# Antibody variants against ribosomal protein bS16

A lone histidine stands at the end of a helix, the only aromatic side chain in a patch rich in lysines and leucines. This is our site on bS16, a small ribosomal subunit protein from Candidatus Gottesmanbacteria. Every structure here is predicted, and every verdict on binding is inferred from those predictions, with nothing measured.

Here is the target: MSAKIKLHRLGRKKREFFRIVVADEATAVGGKVVANLGYYDPLTKPPKIEINKEELKKWLSHGVQPTDAVRKLLKI

And here is the starting antibody Fv: VH: QVQLQQSGPRLVRPSQTLSLTCAISGDSINSDYDLWSWIRQSPSRGLEWLGRTLLPEKGINEYAVSVKSRITVNPDTSRNQFTLQLNSVTPEDTALYYCARYSLPVFGFVASYWGQGTLVTVSS VL: QSALTQPASVSGSPGQSITISCTGTSSEIGGGNFVTWYQQHPDKAPKVLLYYVSNRLSGVSSRFSGSKSGNTASLTISGLQAEDQADYHCSSLTSNKEYVFGGGTKLTVL

Here is the predicted structure of the unmutated complex.
Amino acid sequence: MSAKIKLHRLGRKKREFFRIVVADEATAVGGKVVANLGYYDPLTKPPKIEINKEELKKWLSHGVQPTDAVRKLLKI
Amino acid sequence: QVQLQQSGPRLVRPSQTLSLTCAISGDSINSDYDLWSWIRQSPSRGLEWLGRTLLPEKGINEYAVSVKSRITVNPDTSRNQFTLQLNSVTPEDTALYYCARYSLPVFGFVASYWGQGTLVTVSS
Amino acid sequence: QSALTQPASVSGSPGQSITISCTGTSSEIGGGNFVTWYQQHPDKAPKVLLYYVSNRLSGVSSRFSGSKSGNTASLTISGLQAEDQADYHCSSLTSNKEYVFGGGTKLTVL
């Protein structure tokens, strides 16, 4: 399994926000996910990031890697 | 700069408990993205991963199947150190013991920093 | 009994290239890309050379390269130098989330 920690874009034009998920690298947005780790809302003041750090650490320790977008967002 | 300093006895009798300590400087044992581990090395088996912390605040660790019935890794946040306890040792547990750091996310499977090593002999 | 199989020793002359193999099962190597190579000089702790099969750690010479084909990972050292004489260990994170090592390979530079 080539799972990654990815951003799944939600919302509409000019009102974007994201789920932070564990999913297969090839899975399209809206496809099957393995786990939901939290959210990123870029439009709040300040931008809001909620993440389950315990689950994130578990997935990372088992070799699941973040995409570059997630790495930059979470500063990991 | 992270440094790992080991301490503990060099001779342990069969059936007793092997106990080693690894003191951490330059980083916190409670870092969100580091895993603190024990690895040993012997001529007959080479390097063997024994276990590592996962959620030290909750006492949750990961252990190698071969030793999980006998091993405990204990964090001590007040002293910024962690210990290895290996119960019911036999001469086959004679090895050079290292503590090491694994760093998430890229290095969750890479031991990037190592202690100096402690040779432990299990003998009557 | 190491989980991964490496040759016990290899040798080469300065300037030549050598390759060290590391073989496991699909759950150990073939099914993932978590192979790490360590170099260990006498009386020293191991140090990382490569991770993710082929990525060099910062400061590691480009003479060290890695690859994987099926269940076998390989470390290649080109332009062999006297300082390369050491023990080399492979490791992998298995599908069962265990960390396993090869038995080690002693490299002699002639």

HC and LC mark the antibody's heavy and light chains, and residues without either label belong to the target. Numbering runs sequentially along each chain. Each trial is compared with the baseline, the best design so far. We begin with the starting Fv, which cannot be placed reliably on the target.

1. We make HC L54→D and HC P56→N in CDR-H2, and predicted affinity falls. The loop trades a hydrophobic side chain and a rigid proline for polar residues. Neither version docks convincingly, so contacts cannot tell us why this is worse.

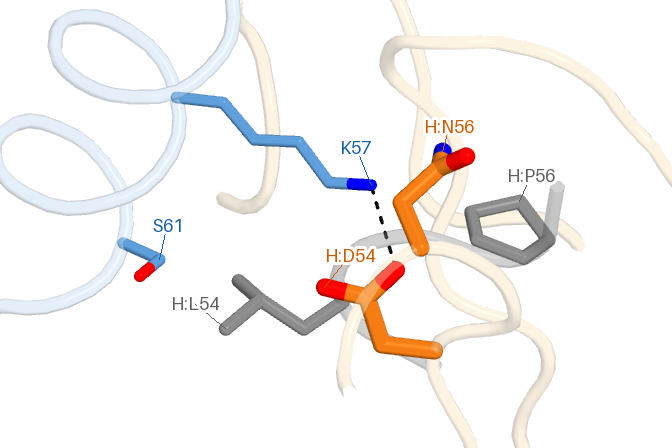
HC L54→D and HC P56→N near K57 and S61, with old side chains gray, new ones orange and target residues blue. Throughout, dashed lines are the polar contacts of just the one model drawn; the text goes by what most predictions agree on, which may be fewer bonds.

2. With HC D34→A in CDR-H1 and HC V106→N in CDR-H3, the modelled interface improves. We now have a credible complex, in which HC A34 makes a backbone hydrogen bond to K57 and HC N106 has no consistent partner. Either replacement could be responsible, and both enter the baseline.

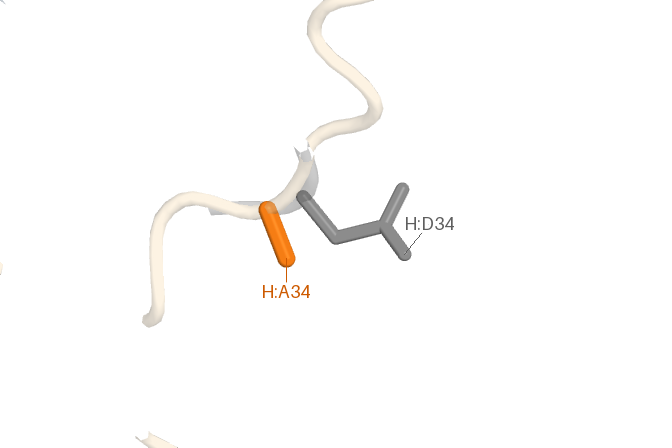
HC D34→A, with no target residue close enough to be drawn.

3. HC L55→D, in CDR-H2, is predicted to be deleterious. The leucine rests against E54, and with aspartate the docking becomes uncertain. We have probably exchanged useful packing for repulsion between like charges.

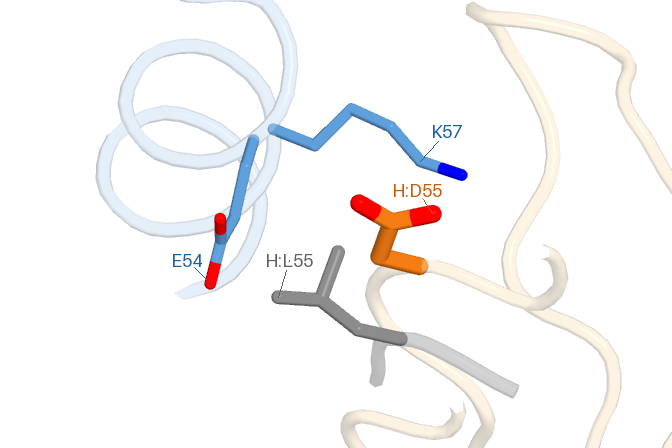
HC L55→D beside E54 and K57.

4. LC K97→D, in CDR-L3, gives a far poorer predicted binder. The lysine lies along H62 and hydrogen-bonds to its backbone, whereas the variant finds no dependable position. Aspartate is likely too short for that contact, and its side chain cannot donate a hydrogen bond.

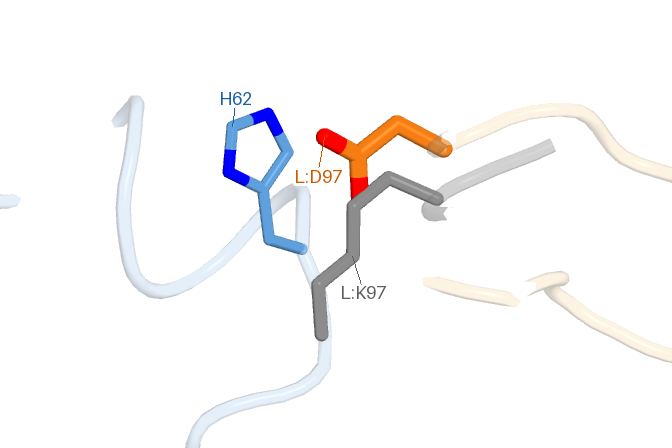
LC K97→D beside H62.

5. Pairing HC F107→L in CDR-H3 with LC L93→Q in CDR-L3 is expected to hurt. In the baseline, the phenylalanine meets Q65 and the leucine meets H62. The variant has no trustworthy placement, perhaps because it offers less nonpolar surface, but we cannot divide the blame.

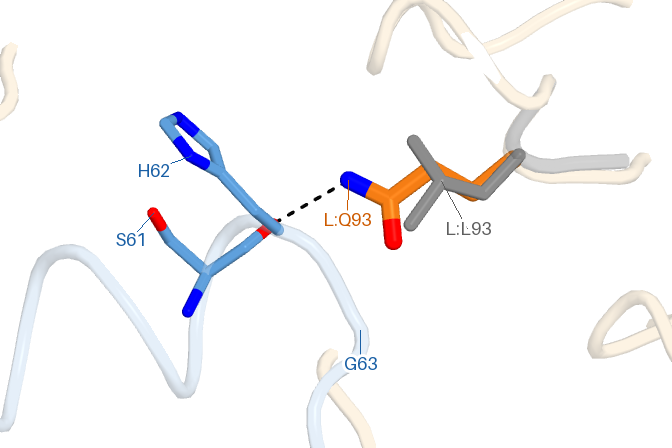
LC L93→Q with S61, H62 and G63.

6. When we combine HC L55→R and HC F107→T, predicted affinity falls sharply. The original side chains contact E54 and Q65 respectively, and without them the complex is poorly defined. You might expect arginine to suit the acidic E54, but any such attraction fails to rescue this pair.

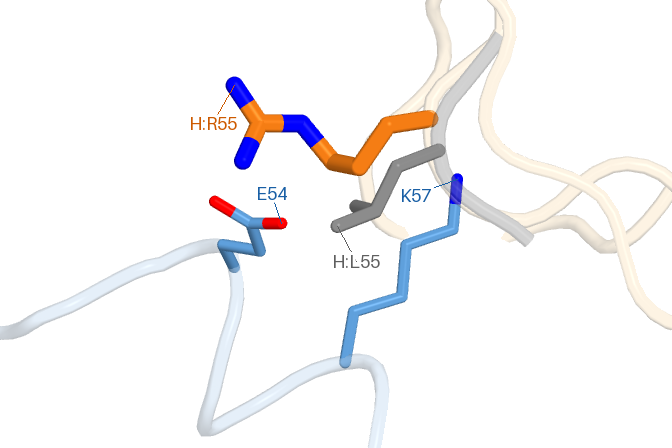
HC L55→R near E54 and K57.

7. Next come HC D32→W in CDR-H1 and LC F34→N in CDR-L1, and predicted affinity rises. The aspartate forms a salt bridge with K53. Tryptophan instead spreads across K53, L56, K57, L60 and I76, hydrogen-bonds to the K53 backbone and adds a backbone hydrogen bond to K57. Its broad ring plausibly suits this surface, since even lysines have long nonpolar stems. Meanwhile, LC N34 only grazes G63 and Q65, where the phenylalanine sits snugly. The contacts point toward tryptophan, though this trial does not isolate it. We carry both forward.

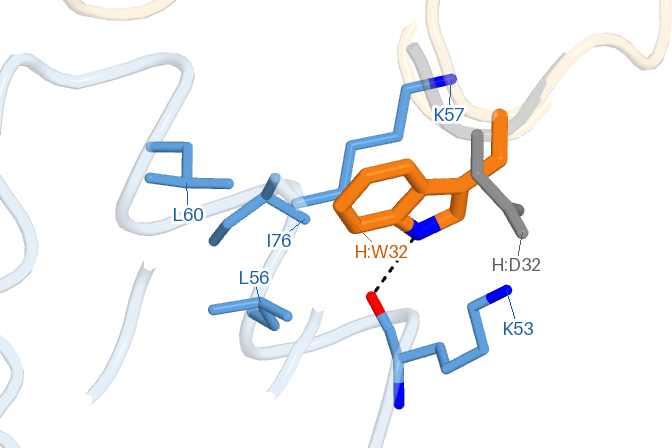
HC D32→W among K53, L56, K57, L60 and I76.

8. With HC W32→E alone, the modelled interface deteriorates. Glutamate leans on K53 and restores the salt bridge, and HC F107 gains a backbone hydrogen bond to Q65, but the tryptophan's wider contacts vanish. Covering this patch seems to be worth more than pairing with its charge, so tryptophan stays.

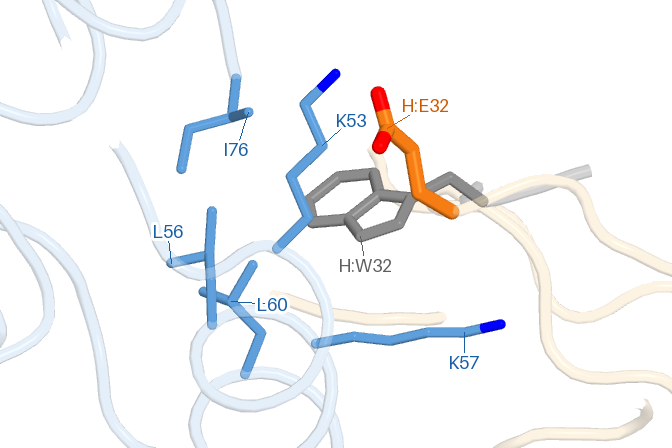
HC W32→E with K53, L56, K57, L60 and I76.

9. HC F109→W in CDR-H3, together with LC L93→H, is predicted to be strongly deleterious. The phenylalanine sits on L60 and S61 and the leucine on H62, while the variant has no reliable binding mode. Bulkier rings may crowd the end of this helix, although we cannot say which replacement matters more.

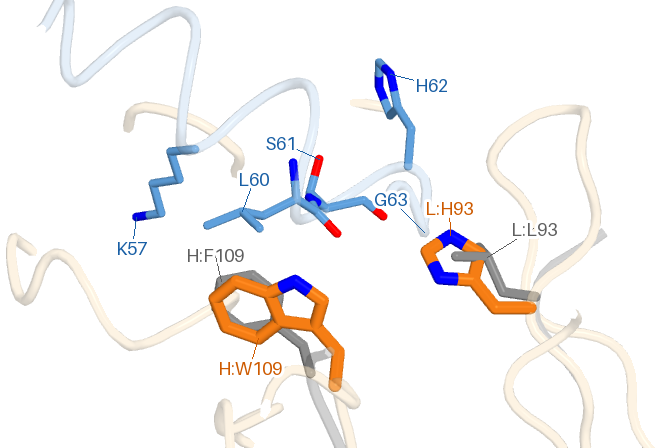
HC F109→W and LC L93→H around K57, L60, S61, H62 and G63.

10. HC F107→G is predicted to be roughly neutral. In this baseline the ring only brushes Q65. Glycine makes glancing contact with L60, P66, R71 and I76, and HC L104 settles against I76, which may compensate for the missing ring. We keep the phenylalanine.

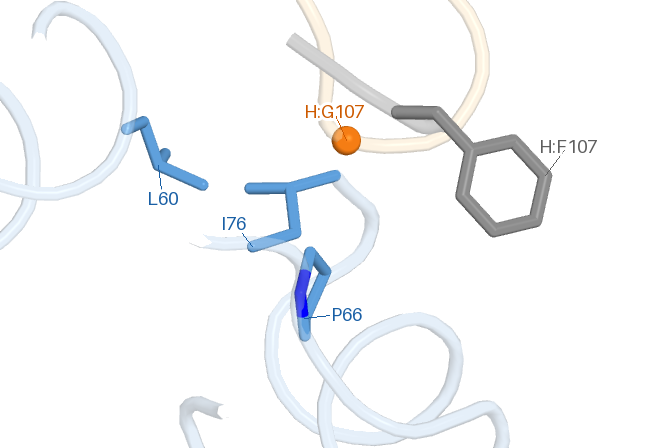
HC F107→G near L60, P66 and I76, with the old binder laid onto the new pose.

11. HC W32→V plus LC K97→S is expected to hurt badly. We remove both the ring that spans the patch around L56 and the long side chain against H62, and the Fv no longer docks with any certainty. Presumably the shorter residues cannot reach as far, which fits the earlier losses at each position.

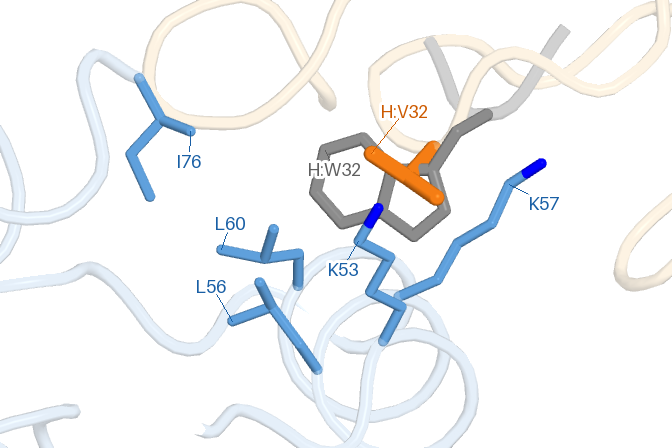
HC W32→V facing K53, L56, K57, L60 and I76.

12. After HC R52→T in CDR-H2, the modelled interface deteriorates markedly. Arginine hydrogen-bonds to the backbone of S61, whereas threonine keeps no lasting contact. HC W32 also loses its backbone hydrogen bond to K57, and new packing of HC L55 against the target's K58 does not make up the difference. The arginine's reach may help hold the neighbouring loops in register.

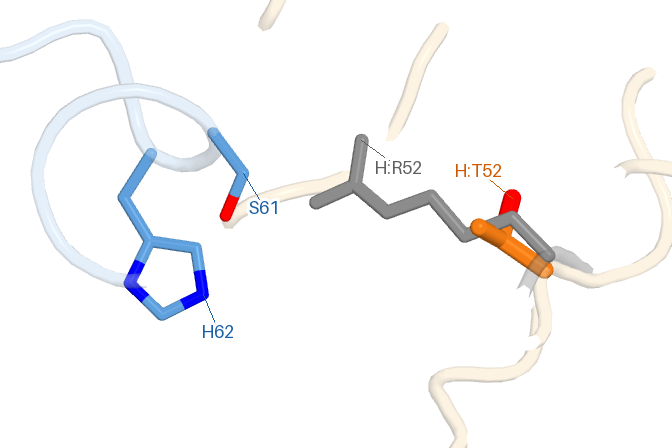
HC R52→T beside S61 and H62.

13. HC G108→V, in CDR-H3, yields a better predicted binder. Both residues merely skim Q65, so we look elsewhere. HC F107 now presses on L60, HC N106 makes a backbone hydrogen bond to R71, and HC L35 meets K57. In exchange, HC W32 gives up L60 and its hydrogen bonds to K53 and K57. Valine restricts the backbone more than glycine does, so it may favor a better-fitting loop shape. It joins the baseline.

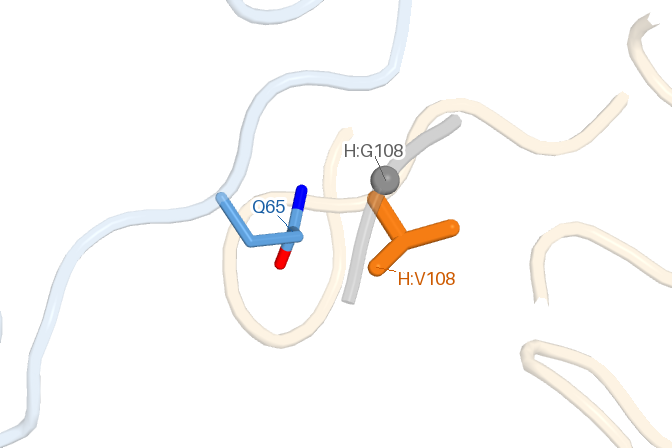
HC G108→V near Q65.

14. We try HC V108→I with LC Y52→D in CDR-L2, and predicted affinity falls steeply. Isoleucine, like valine, hardly reaches Q65, but the tyrosine lies against that residue and aspartate loses the contact. HC W32 regains its backbone hydrogen bond to K57 yet leaves I76, while HC L35 leaves K57 and HC F107 leaves P66. Losing the tyrosine is the likelier cause, though isoleucine could also disturb its loop.

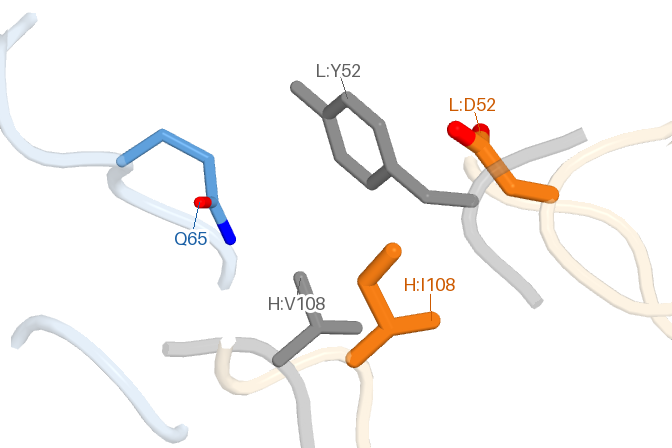
HC V108→I and LC Y52→D around Q65.

15. HC L54→I with LC K97→R leaves predicted affinity about the same. Isoleucine preserves the leucine's backbone hydrogen bond to K57 and its packing against the target's K58, and also leans on K57. Arginine stays against H62 and adds a hydrogen bond to it. Elsewhere, HC W32 recovers L60 and its bond to the K53 backbone, and HC F109 gains K57 as HC L35 loses it. These conservative replacements appear tolerated, but the extra contacts bring no clear gain, and the baseline stands.

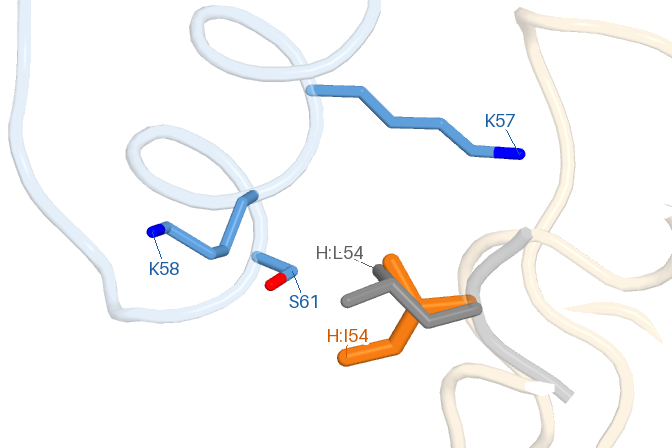
HC L54→I with the target's K57, K58 and S61.

The best design overall is the one from trial 13, a far better predicted binder than the start, with a confidently modelled interface. It carries HC D32→W, HC D34→A, HC V106→N, HC G108→V and LC F34→N.

Here is its sequence: VH: QVQLQQSGPRLVRPSQTLSLTCAISGDSINSWYALWSWIRQSPSRGLEWLGRTLLPEKGINEYAVSVKSRITVNPDTSRNQFTLQLNSVTPEDTALYYCARYSLPNFVFVASYWGQGTLVTVSS VL: QSALTQPASVSGSPGQSITISCTGTSSEIGGGNNVTWYQQHPDKAPKVLLYYVSNRLSGVSSRFSGSKSGNTASLTISGLQAEDQADYHCSSLTSNKEYVFGGGTKLTVL

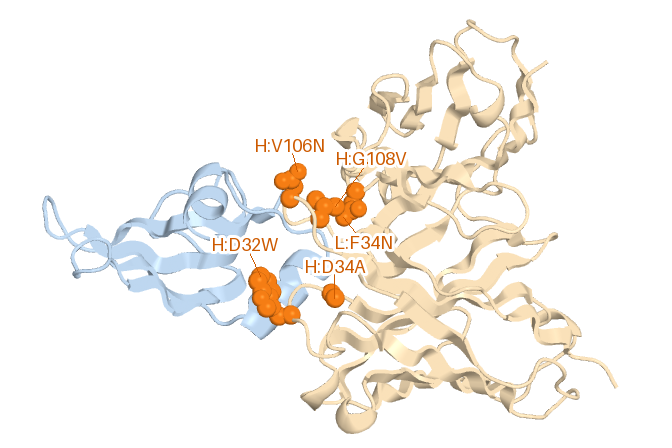
The whole final complex, with the target pale blue, the binder pale orange and side chains that differ from the start as orange spheres.

So what does this target want? Despite its many charges, the predictions favor nonpolar coverage, supported by backbone hydrogen bonds to K57. They favor a large aromatic at HC 32, over K53, L56 and I76, and aliphatic side chains at HC 54 and HC 55, against the target's K58 and E54. Nearby, HC K58 forms a salt bridge with E54, though no trial tests it.

Around H62, the models prefer a long, positive side chain at LC 97 and arginine at HC 52. They also support keeping LC L93 on H62, HC F109 on L60 and S61, and LC Y52 on Q65, although that evidence comes only from paired replacements. In CDR-H3, valine is favored over glycine at HC 108, apparently for loop shape. HC F107 ends up covering L60, P66, R71, L74 and I76, yet its ring is dispensable before that valine arrives, so its importance remains uncertain.

The predictions argue against acidic residues at HC 32, HC 55 and LC 97, and against shortening the side chains that reach the helix. Even on this lysine-rich site, they favor fitting the surface over simply adding negative charge.